Designing a minibinder against a type III secretion system effector

The target is a type III secretion system effector protein from Enterobacterales, possibly a single domain of it.

Target sequence: MKDAYESVRKTKHGKEMIDKLESSNHTYIFREPRKGMEHTCYDPTEFIFYIEKDSDHTSCQSQGKDKACKMTPTPLSVVIAHEMGHAMGEKDDDPGHMNNVKKYENPVRKEMGIPDRMKY

Starting binder, 89 residues: MSNLKRKEFKLEVGGLVFNVRTLRDDDEIDVYVRAADGEVKLNFSSVEVYDSYVKIGGRTLVMILSSSLSDEEVEKIVRERLEKILKSQ

Predicted structure:
């Protein structure tokens, strides 16, 4: 958890999200899921980011112009950035579910030298 | 979470009232402590980074405790921690 969090904090966009969390009246927790939880998710009632560190997270990653994207392992840091986007207001309820990816996840990917995620 | 129990109670320490919230499952208790008066400013750590969790926010004291502890033992631990924090002012 620590190394992935610190990698996000070192990006401009990641730090901007973290600074917004820190300046709020809420306290936020990044932690592993509880027993019986099956998925990485954000609980907006308790302000808890549940992060599956040992899961096989994958996403369809850009291979450049005119190529289909490729399902690729997602670094834990990118998973964390995506979940913080939920706290910024993107609930993945838009058509195609790409608003969070475009607004919060892909800017962090770009700063890390990781190709854009092309599909939800 | 099918068995997550949420409880809230107040605790008076050092002339201040604190709101305590607990989230308990079979393994762990998440404990959140905040001054009941929003104008009270305490020196809680704003960011805490560990291998297993990260806390962001200076208005709340956070502890993750074993569910082997009773509600009475949790209250005692919270009181002792708040007393220590208040003495450090």
């Amino acid at each position: 958890m620590k190394d992935a969090y610190e990698s996000v904090r070192k990006t401009k966009h990641g730090k901007e999200m973290i600074d917004k969390l820190e300046s709020s009246n809420h306290t936020y927790i990044f932690r592993e899921p509880r027993k019986g939880m099956e998925h990485t998710c954000y609980d907006p009632t308790e302000f808890i980011f549940y992060i599956e560190k040992d899961s096989d997270h994958t996403s369809c990653q850009s291979q450049g112009k005119d190529k289909a994207c490729k399902m690729t392992p997602t670094p834990l840091s990118v998973v964390i950035a995506h979940e913080m986007g939920h706290a910024m207001g993107e609930k993945d309820d838009d058509p195609g579910h790409m608003n969070n990816v475009k607004k919060y996840e892909n800017p962090v990917r770009k700063e890390m030298g990781i190709p854009d995620r092309m599909k939800y | 979470m099918s068995n997550l129990k949420r409880k809230e109670f107040k605790l008076e320490v050092g002339g201040l009232v604190f709101n305590v919230r607990t989230l308990r499952d079979d393994d762990e208790i998440d404990v959140y402590v905040r001054a009941a008066d929003g104008e009270v400013k305490l020196n809680f750590s704003s960011v805490e980074v560990y291998d297993s969790y990260v806390k962001i926010g200076g208005r709340t004291l956070v502890m993750i405790l074993s569910s082997s502890l009773s509600d009475e033992e949790v209250e005692k631990i919270v009181r002792e921690r708040l007393e220590k924090i208040l003495k450090s002012q």

The site centres on the target strand from Tyr28 to Arg31, together with helical residues such as Tyr5, Leu21 and Glu22 and loop residues such as Thr27, Arg34 and Glu46. All structures and effects here are computed predictions, judged at the binding interface, and none is measured. Every edit is to the binder, and each design is built on and compared with the best design so far.

1. Q: Binder Tyr53, in a loop, lies against target Arg31, and strand residue Val62 against target Ile29. What does Y53E+V62P do? A: The predicted effect is negative, and no reliable complex emerges. Proline may disturb the strand, or glutamate may poorly replace the ring's packing.

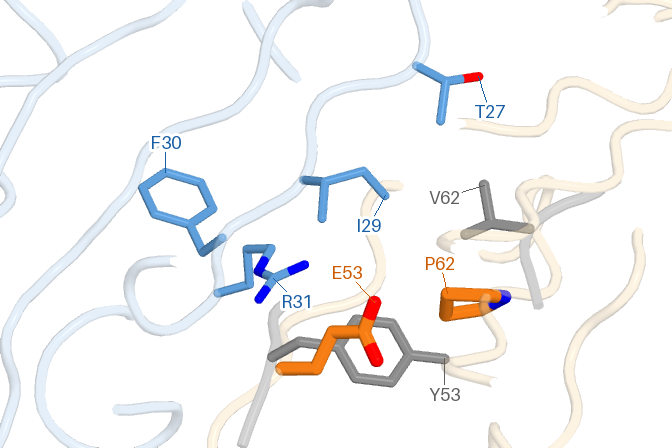
Y53E+V62P near target Thr27, Ile29, Phe30 and Arg31, with old side chains gray, new ones orange and target residues blue. Here and below, any dashes link polar atoms that lie close in one sampled model; the discussion ignores those that don't recur across predictions.

2. Q: Binder Ala35 sits in a strand with no consistent target contact. How does A35V fare? A: It is predicted to be neutral and is not kept. Valine makes no lasting contact either, and binder Met1 leaves target Met37 at no apparent cost.

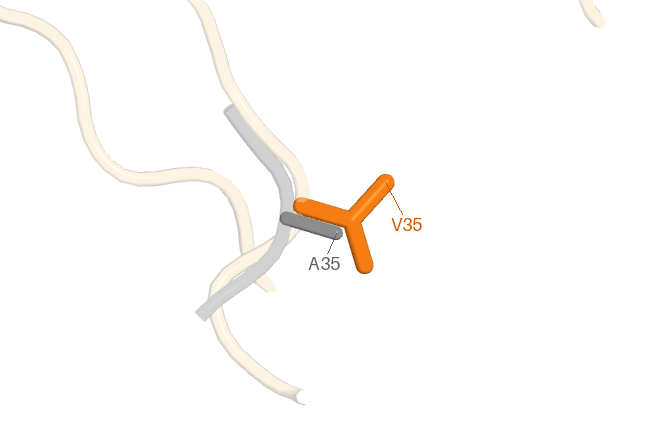
A35V, with no target residue close enough to draw.

3. Q: Binder Met1 rests on target Met37, while strand residues Arg6 and Leu23 meet target Glu46 through a salt bridge and packing, respectively. What follows from M1F+R6M+L23I? A: The predicted effect is strongly negative, leaving the binder's placement uncertain. Methionine cannot form the salt bridge, a plausible cause, though the edits are not separated.

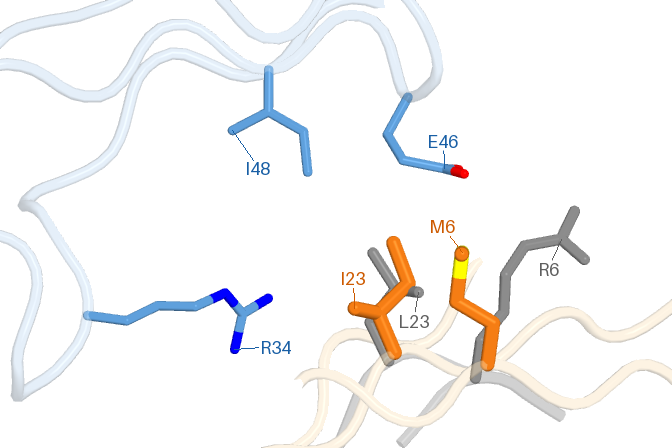
L23I and R6M near target Arg34, Glu46 and Ile48.

4. Q: Binder Leu4 touches target Arg34, Leu23 touches target Glu46, and Lys55 lies across target Thr27 and Ile29. What about L4I+L23E+K55N? A: This is predicted to be deleterious, with no dependable binding arrangement. The new glutamate may repel target Glu46, and the shorter asparagine may cover less of the target strand.

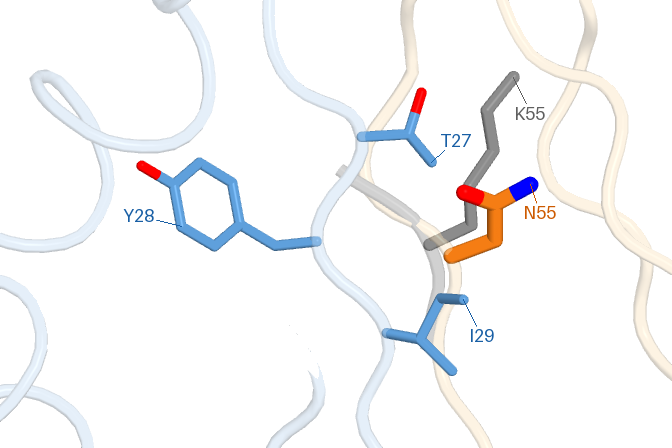
K55N near target Thr27, Tyr28 and Ile29.

5. Q: Binder Leu4, in a loop, leans on target Arg34. What happens with L4E? A: The predicted effect is strongly negative, and the complex is no longer modelled with confidence. Glutamate could in principle pair with arginine, but this position probably needs nonpolar packing, or already has enough acidic neighbours.

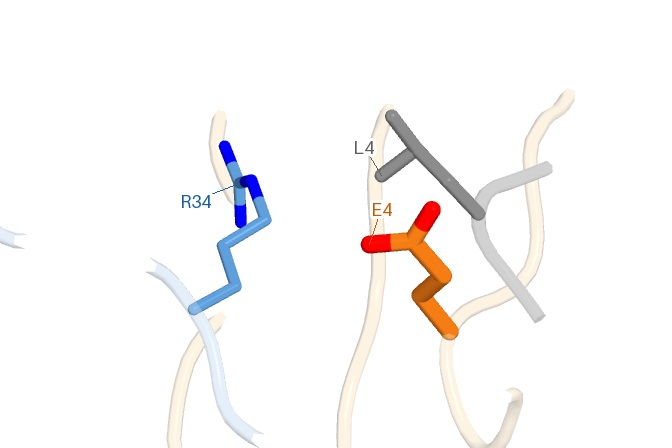
L4E beside target Arg34.

6. Q: Binder Leu23 contacts target Glu46, Tyr50 grazes target Met1 and Lys2, and Asp51 shares a backbone hydrogen bond with target Met1. How does L23Y+Y50E+D51W compare? A: It is predicted to be highly deleterious and yields no trustworthy pose. Either large new ring could crowd its surroundings, but no single edit can be blamed.

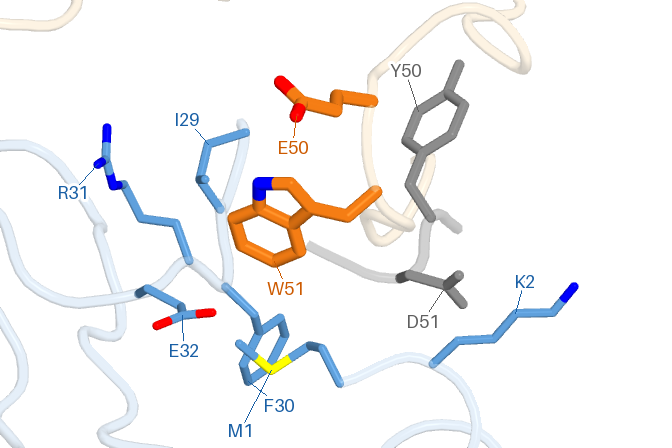
D51W and Y50E laid onto the earlier design's pose, near target Met1, Lys2, Phe30 and Arg31.

7. Q: Binder Asp30 forms salt bridges with target Arg31 and Arg34, binder Arg34 hydrogen-bonds to the backbone of target Asn25, and Tyr53 meets target Arg31. What does D30E+R34Q+Y53F do? A: The predicted effect is negative, and the docking becomes uncertain. These polar contacts may depend on exact reach, which glutamate lengthens and glutamine shortens.

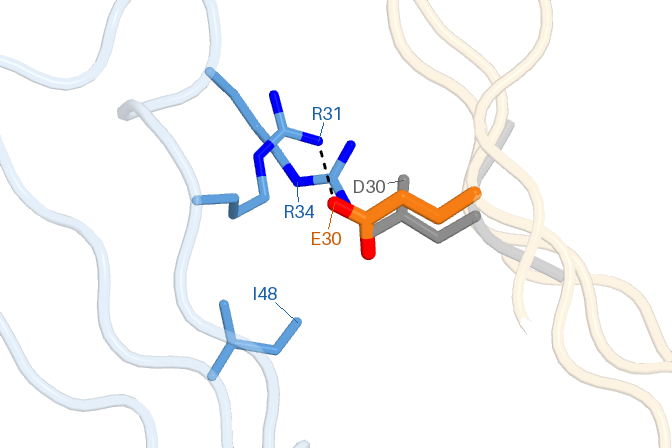
D30E near target Arg31, Arg34 and Ile48.

8. Q: In binder loops, Tyr50 brushes target Met1 and Lys2, and Gly57 brushes target His26 and Thr27. What comes of Y50F+G57H? A: The pair is predicted to be neutral and is set aside. Phe50 holds no steady contact, and His57 only skims target Glu22 and Ser24. Small gains and losses in neighbouring packing may cancel.

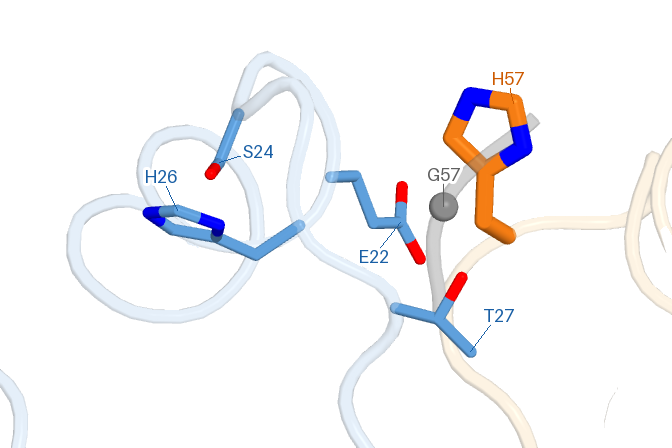
G57H near target Glu22, Ser24, His26 and Thr27.

9. Q: Binder Val54, in a strand, packs against target Tyr5 and Phe30 and pairs with the Phe30 backbone, while Gly58 has no regular contact. How does V54I+G58K fare? A: The predicted effect is positive, making this the best design so far. Ile54 keeps those contacts and adds target Met1, although binder Asp51 loses its backbone bond to that residue. Lys58 makes no stable contact. Isoleucine probably fills the hydrophobic patch better while still suiting a strand, but it is not tested alone.

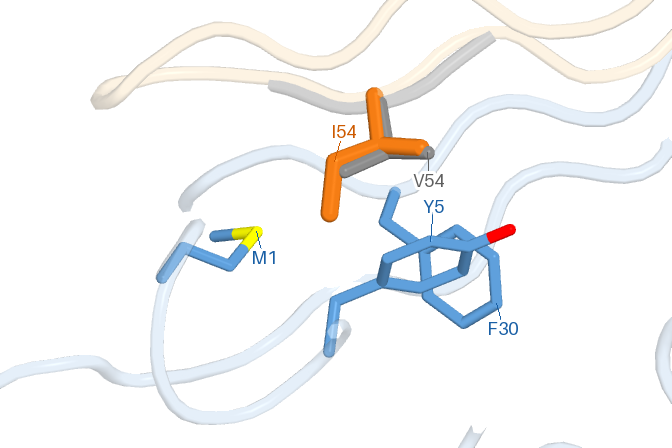
V54I near target Met1, Tyr5 and Phe30.

10. Q: Binder Asp25 forms a salt bridge with target Arg34, and Tyr53 lies on target Arg31. Binder Ile56 nestles against target Tyr5, Leu21 and Glu22 and pairs with the backbone of target Tyr28. What about D25Y+Y53H+I56F? A: A large negative effect is predicted, with no convincing complex. Tyrosine removes a charge pair, and phenylalanine may be too bulky for the space isoleucine fills.

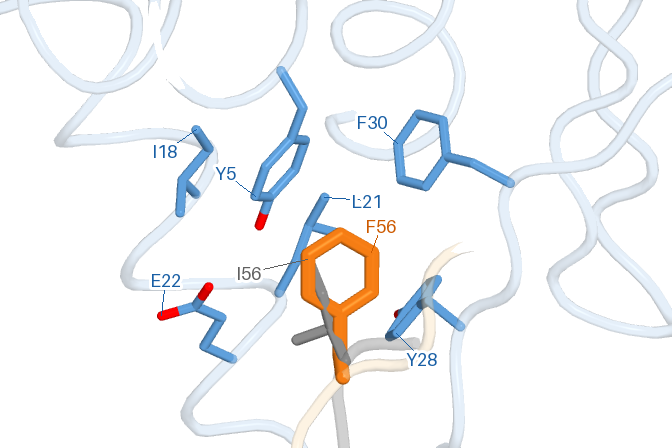
I56F among target Tyr5, Ile18, Leu21, Glu22, Tyr28 and Phe30.

11. Q: Binder Thr60, in a loop, both packs against and hydrogen-bonds to target Thr27. What does T60P do? A: It is predicted to be strongly deleterious, and the binder finds no well-defined placement. Proline has neither a hydroxyl nor a backbone NH, so it likely breaks the bond and may reshape the loop.

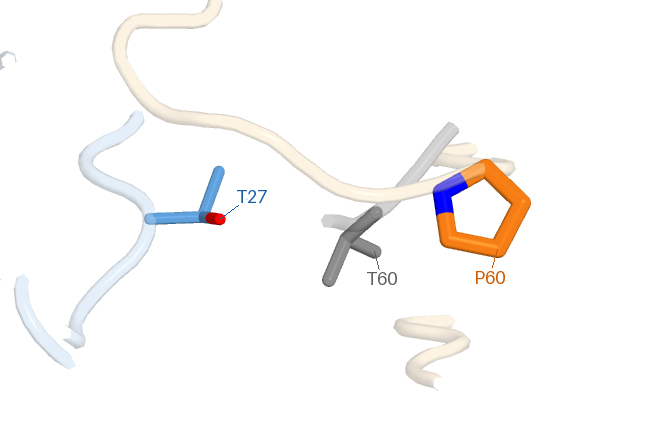
T60P beside target Thr27.

12. Q: Binder Met1 touches target Met37, Asp25 pairs with target Arg34, and Ile54 covers target Met1, Tyr5 and Phe30. What follows from M1F+D25A+I54F? A: The predicted effect is negative. Phe1 moves to target Cys41 and Asp43, and Phe54 keeps its contacts and adds target Lys2. Ala25 still touches target Arg34 but forms no salt bridge, a loss that may outweigh the added packing.

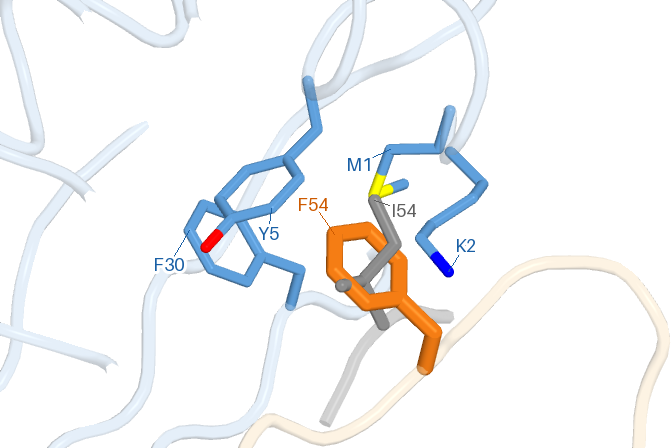
I54F near target Met1, Lys2, Tyr5 and Phe30.

13. Q: Binder Asp27 grazes target Lys35, Lys55 lies on target Thr27, and Ile56 sits against target Tyr5, Leu21 and Glu22. How does D27E+K55M+I56S compare? A: It is predicted to be deleterious. Glu27 packs against target Lys35, while Met55 only brushes target Tyr28. Ser56 contacts target Glu22, Ser24 and Tyr28 and bonds to the His26 backbone, but gives up Tyr5, Leu21 and the backbone pairing with Tyr28. Losing that hydrophobic anchor is a likely cause.

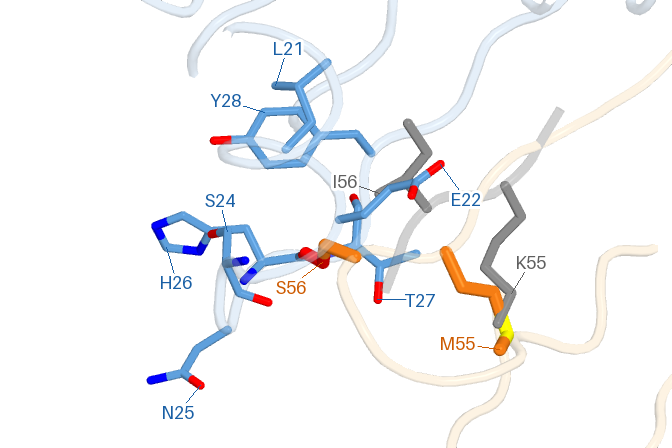
I56S and K55M near target Leu21, Glu22, Thr27 and Tyr28.

14. Q: Binder Leu16, in a strand, and Asn43, in a loop, have no steady target contact, and Tyr50 just reaches target Lys2. What happens with L16I+N43D+Y50Q? A: The combination is predicted to be beneficial and becomes the best design so far. None of the new residues holds a target contact. Binder Ile56 gains target Ile18, while binder Ser46 and Val47 leave target Glu22 and Val49 leaves target Tyr5. Designs 12 and 13 lose those contacts too, so they appear dispensable, and any benefit here seems indirect.

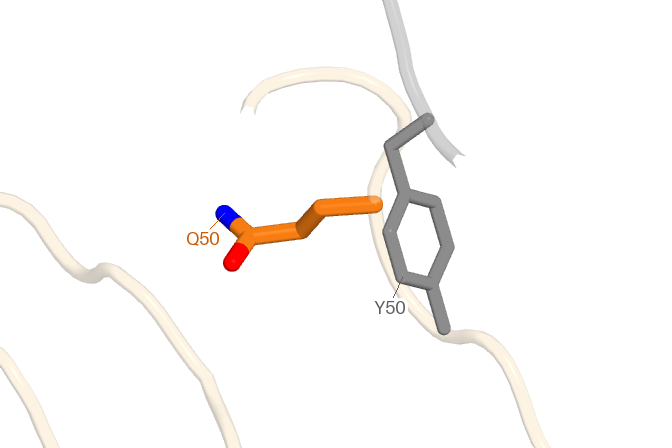
Y50Q, with the old binder laid onto the new pose and no target residue close enough to draw.

15. Q: Binder Val49, in a loop, now has no consistent target contact. What does V49N do? A: The predicted effect is positive, and the edit is carried forward. Asn49 makes no steady contact either, so the contacts do not explain the gain. A polar side chain may simply suit this loop better.

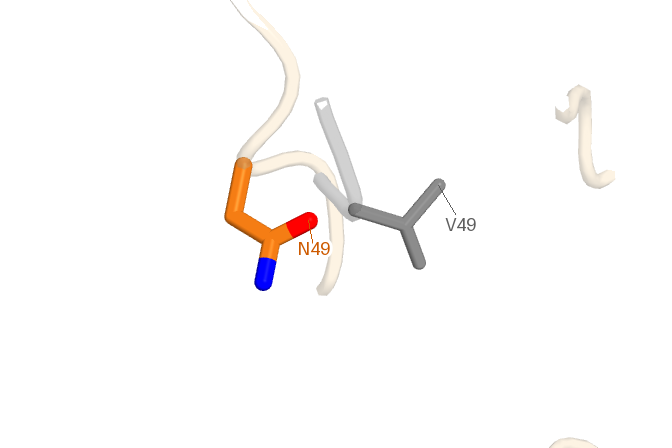
V49N, with no target residue close enough to draw.

16. Q: Binder Arg21, in a strand, forms a salt bridge with target Glu46. How does R21P fare? A: The predicted effect is strongly negative, and the edit is dropped. Pro21 loses touch with the target, binder Tyr32 leaves target Thr27 and Ile29, and binder Lys58 loses a backbone bond to target Glu22. Proline removes the charge and probably distorts the strand as well.

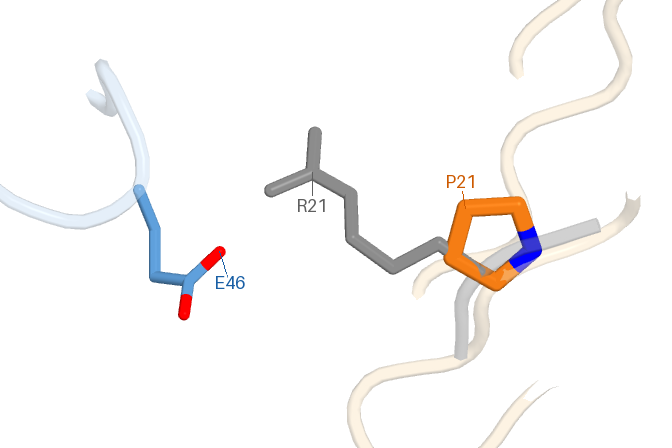
R21P near target Glu46.

The overall best is design 15, which carries L16I+N43D+V49N+Y50Q+V54I+G58K. Its interface is modelled with confidence, and it is predicted to be a large improvement on the start.

Final binder: MSNLKRKEFKLEVGGIVFNVRTLRDDDEIDVYVRAADGEVKLDFSSVENQDSYIKIGKRTLVMILSSSLSDEEVEKIVRERLEKILKSQ

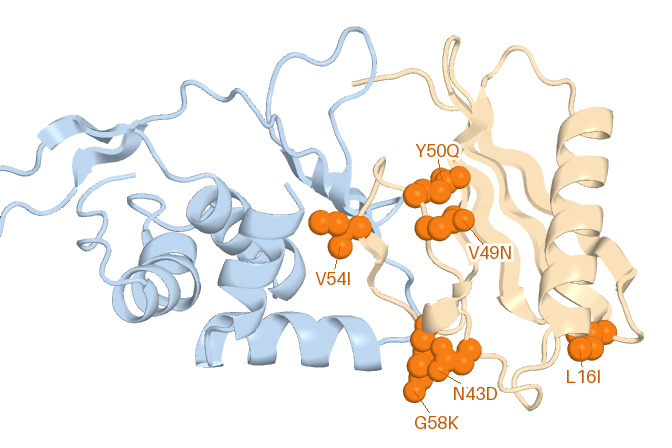
The final complex, with the target pale blue, the binder pale orange and side chains that differ from the start as orange spheres.

What does this target want? The predictions favor a binder strand that pairs with the backbone of target Tyr28 and Phe30, with branched hydrophobic side chains at binder positions 54 and 56. Isoleucines there together cover target Met1, Tyr5, Ile18, Leu21 and Phe30. Alongside, binder Thr60 offers a hydrogen bond to target Thr27, and Tyr32 and Val62 pack against target Ile29.

They also favor matched charges: binder Asp25, Glu28 and Asp30 facing target Arg31 and Arg34, and binder Arg21 facing target Glu46, with leucines at binder positions 4 and 23. Polar residues suit binder loop positions 49 and 50, which make no steady target contact in the final design.

The single edits argue against proline at binder positions 21 and 60 and glutamate at position 4. Less certainly, since the evidence comes from combined edits, the predictions disfavor removing salt bridges, placing phenylalanine at position 54 or 56, and putting a small polar residue at position 56.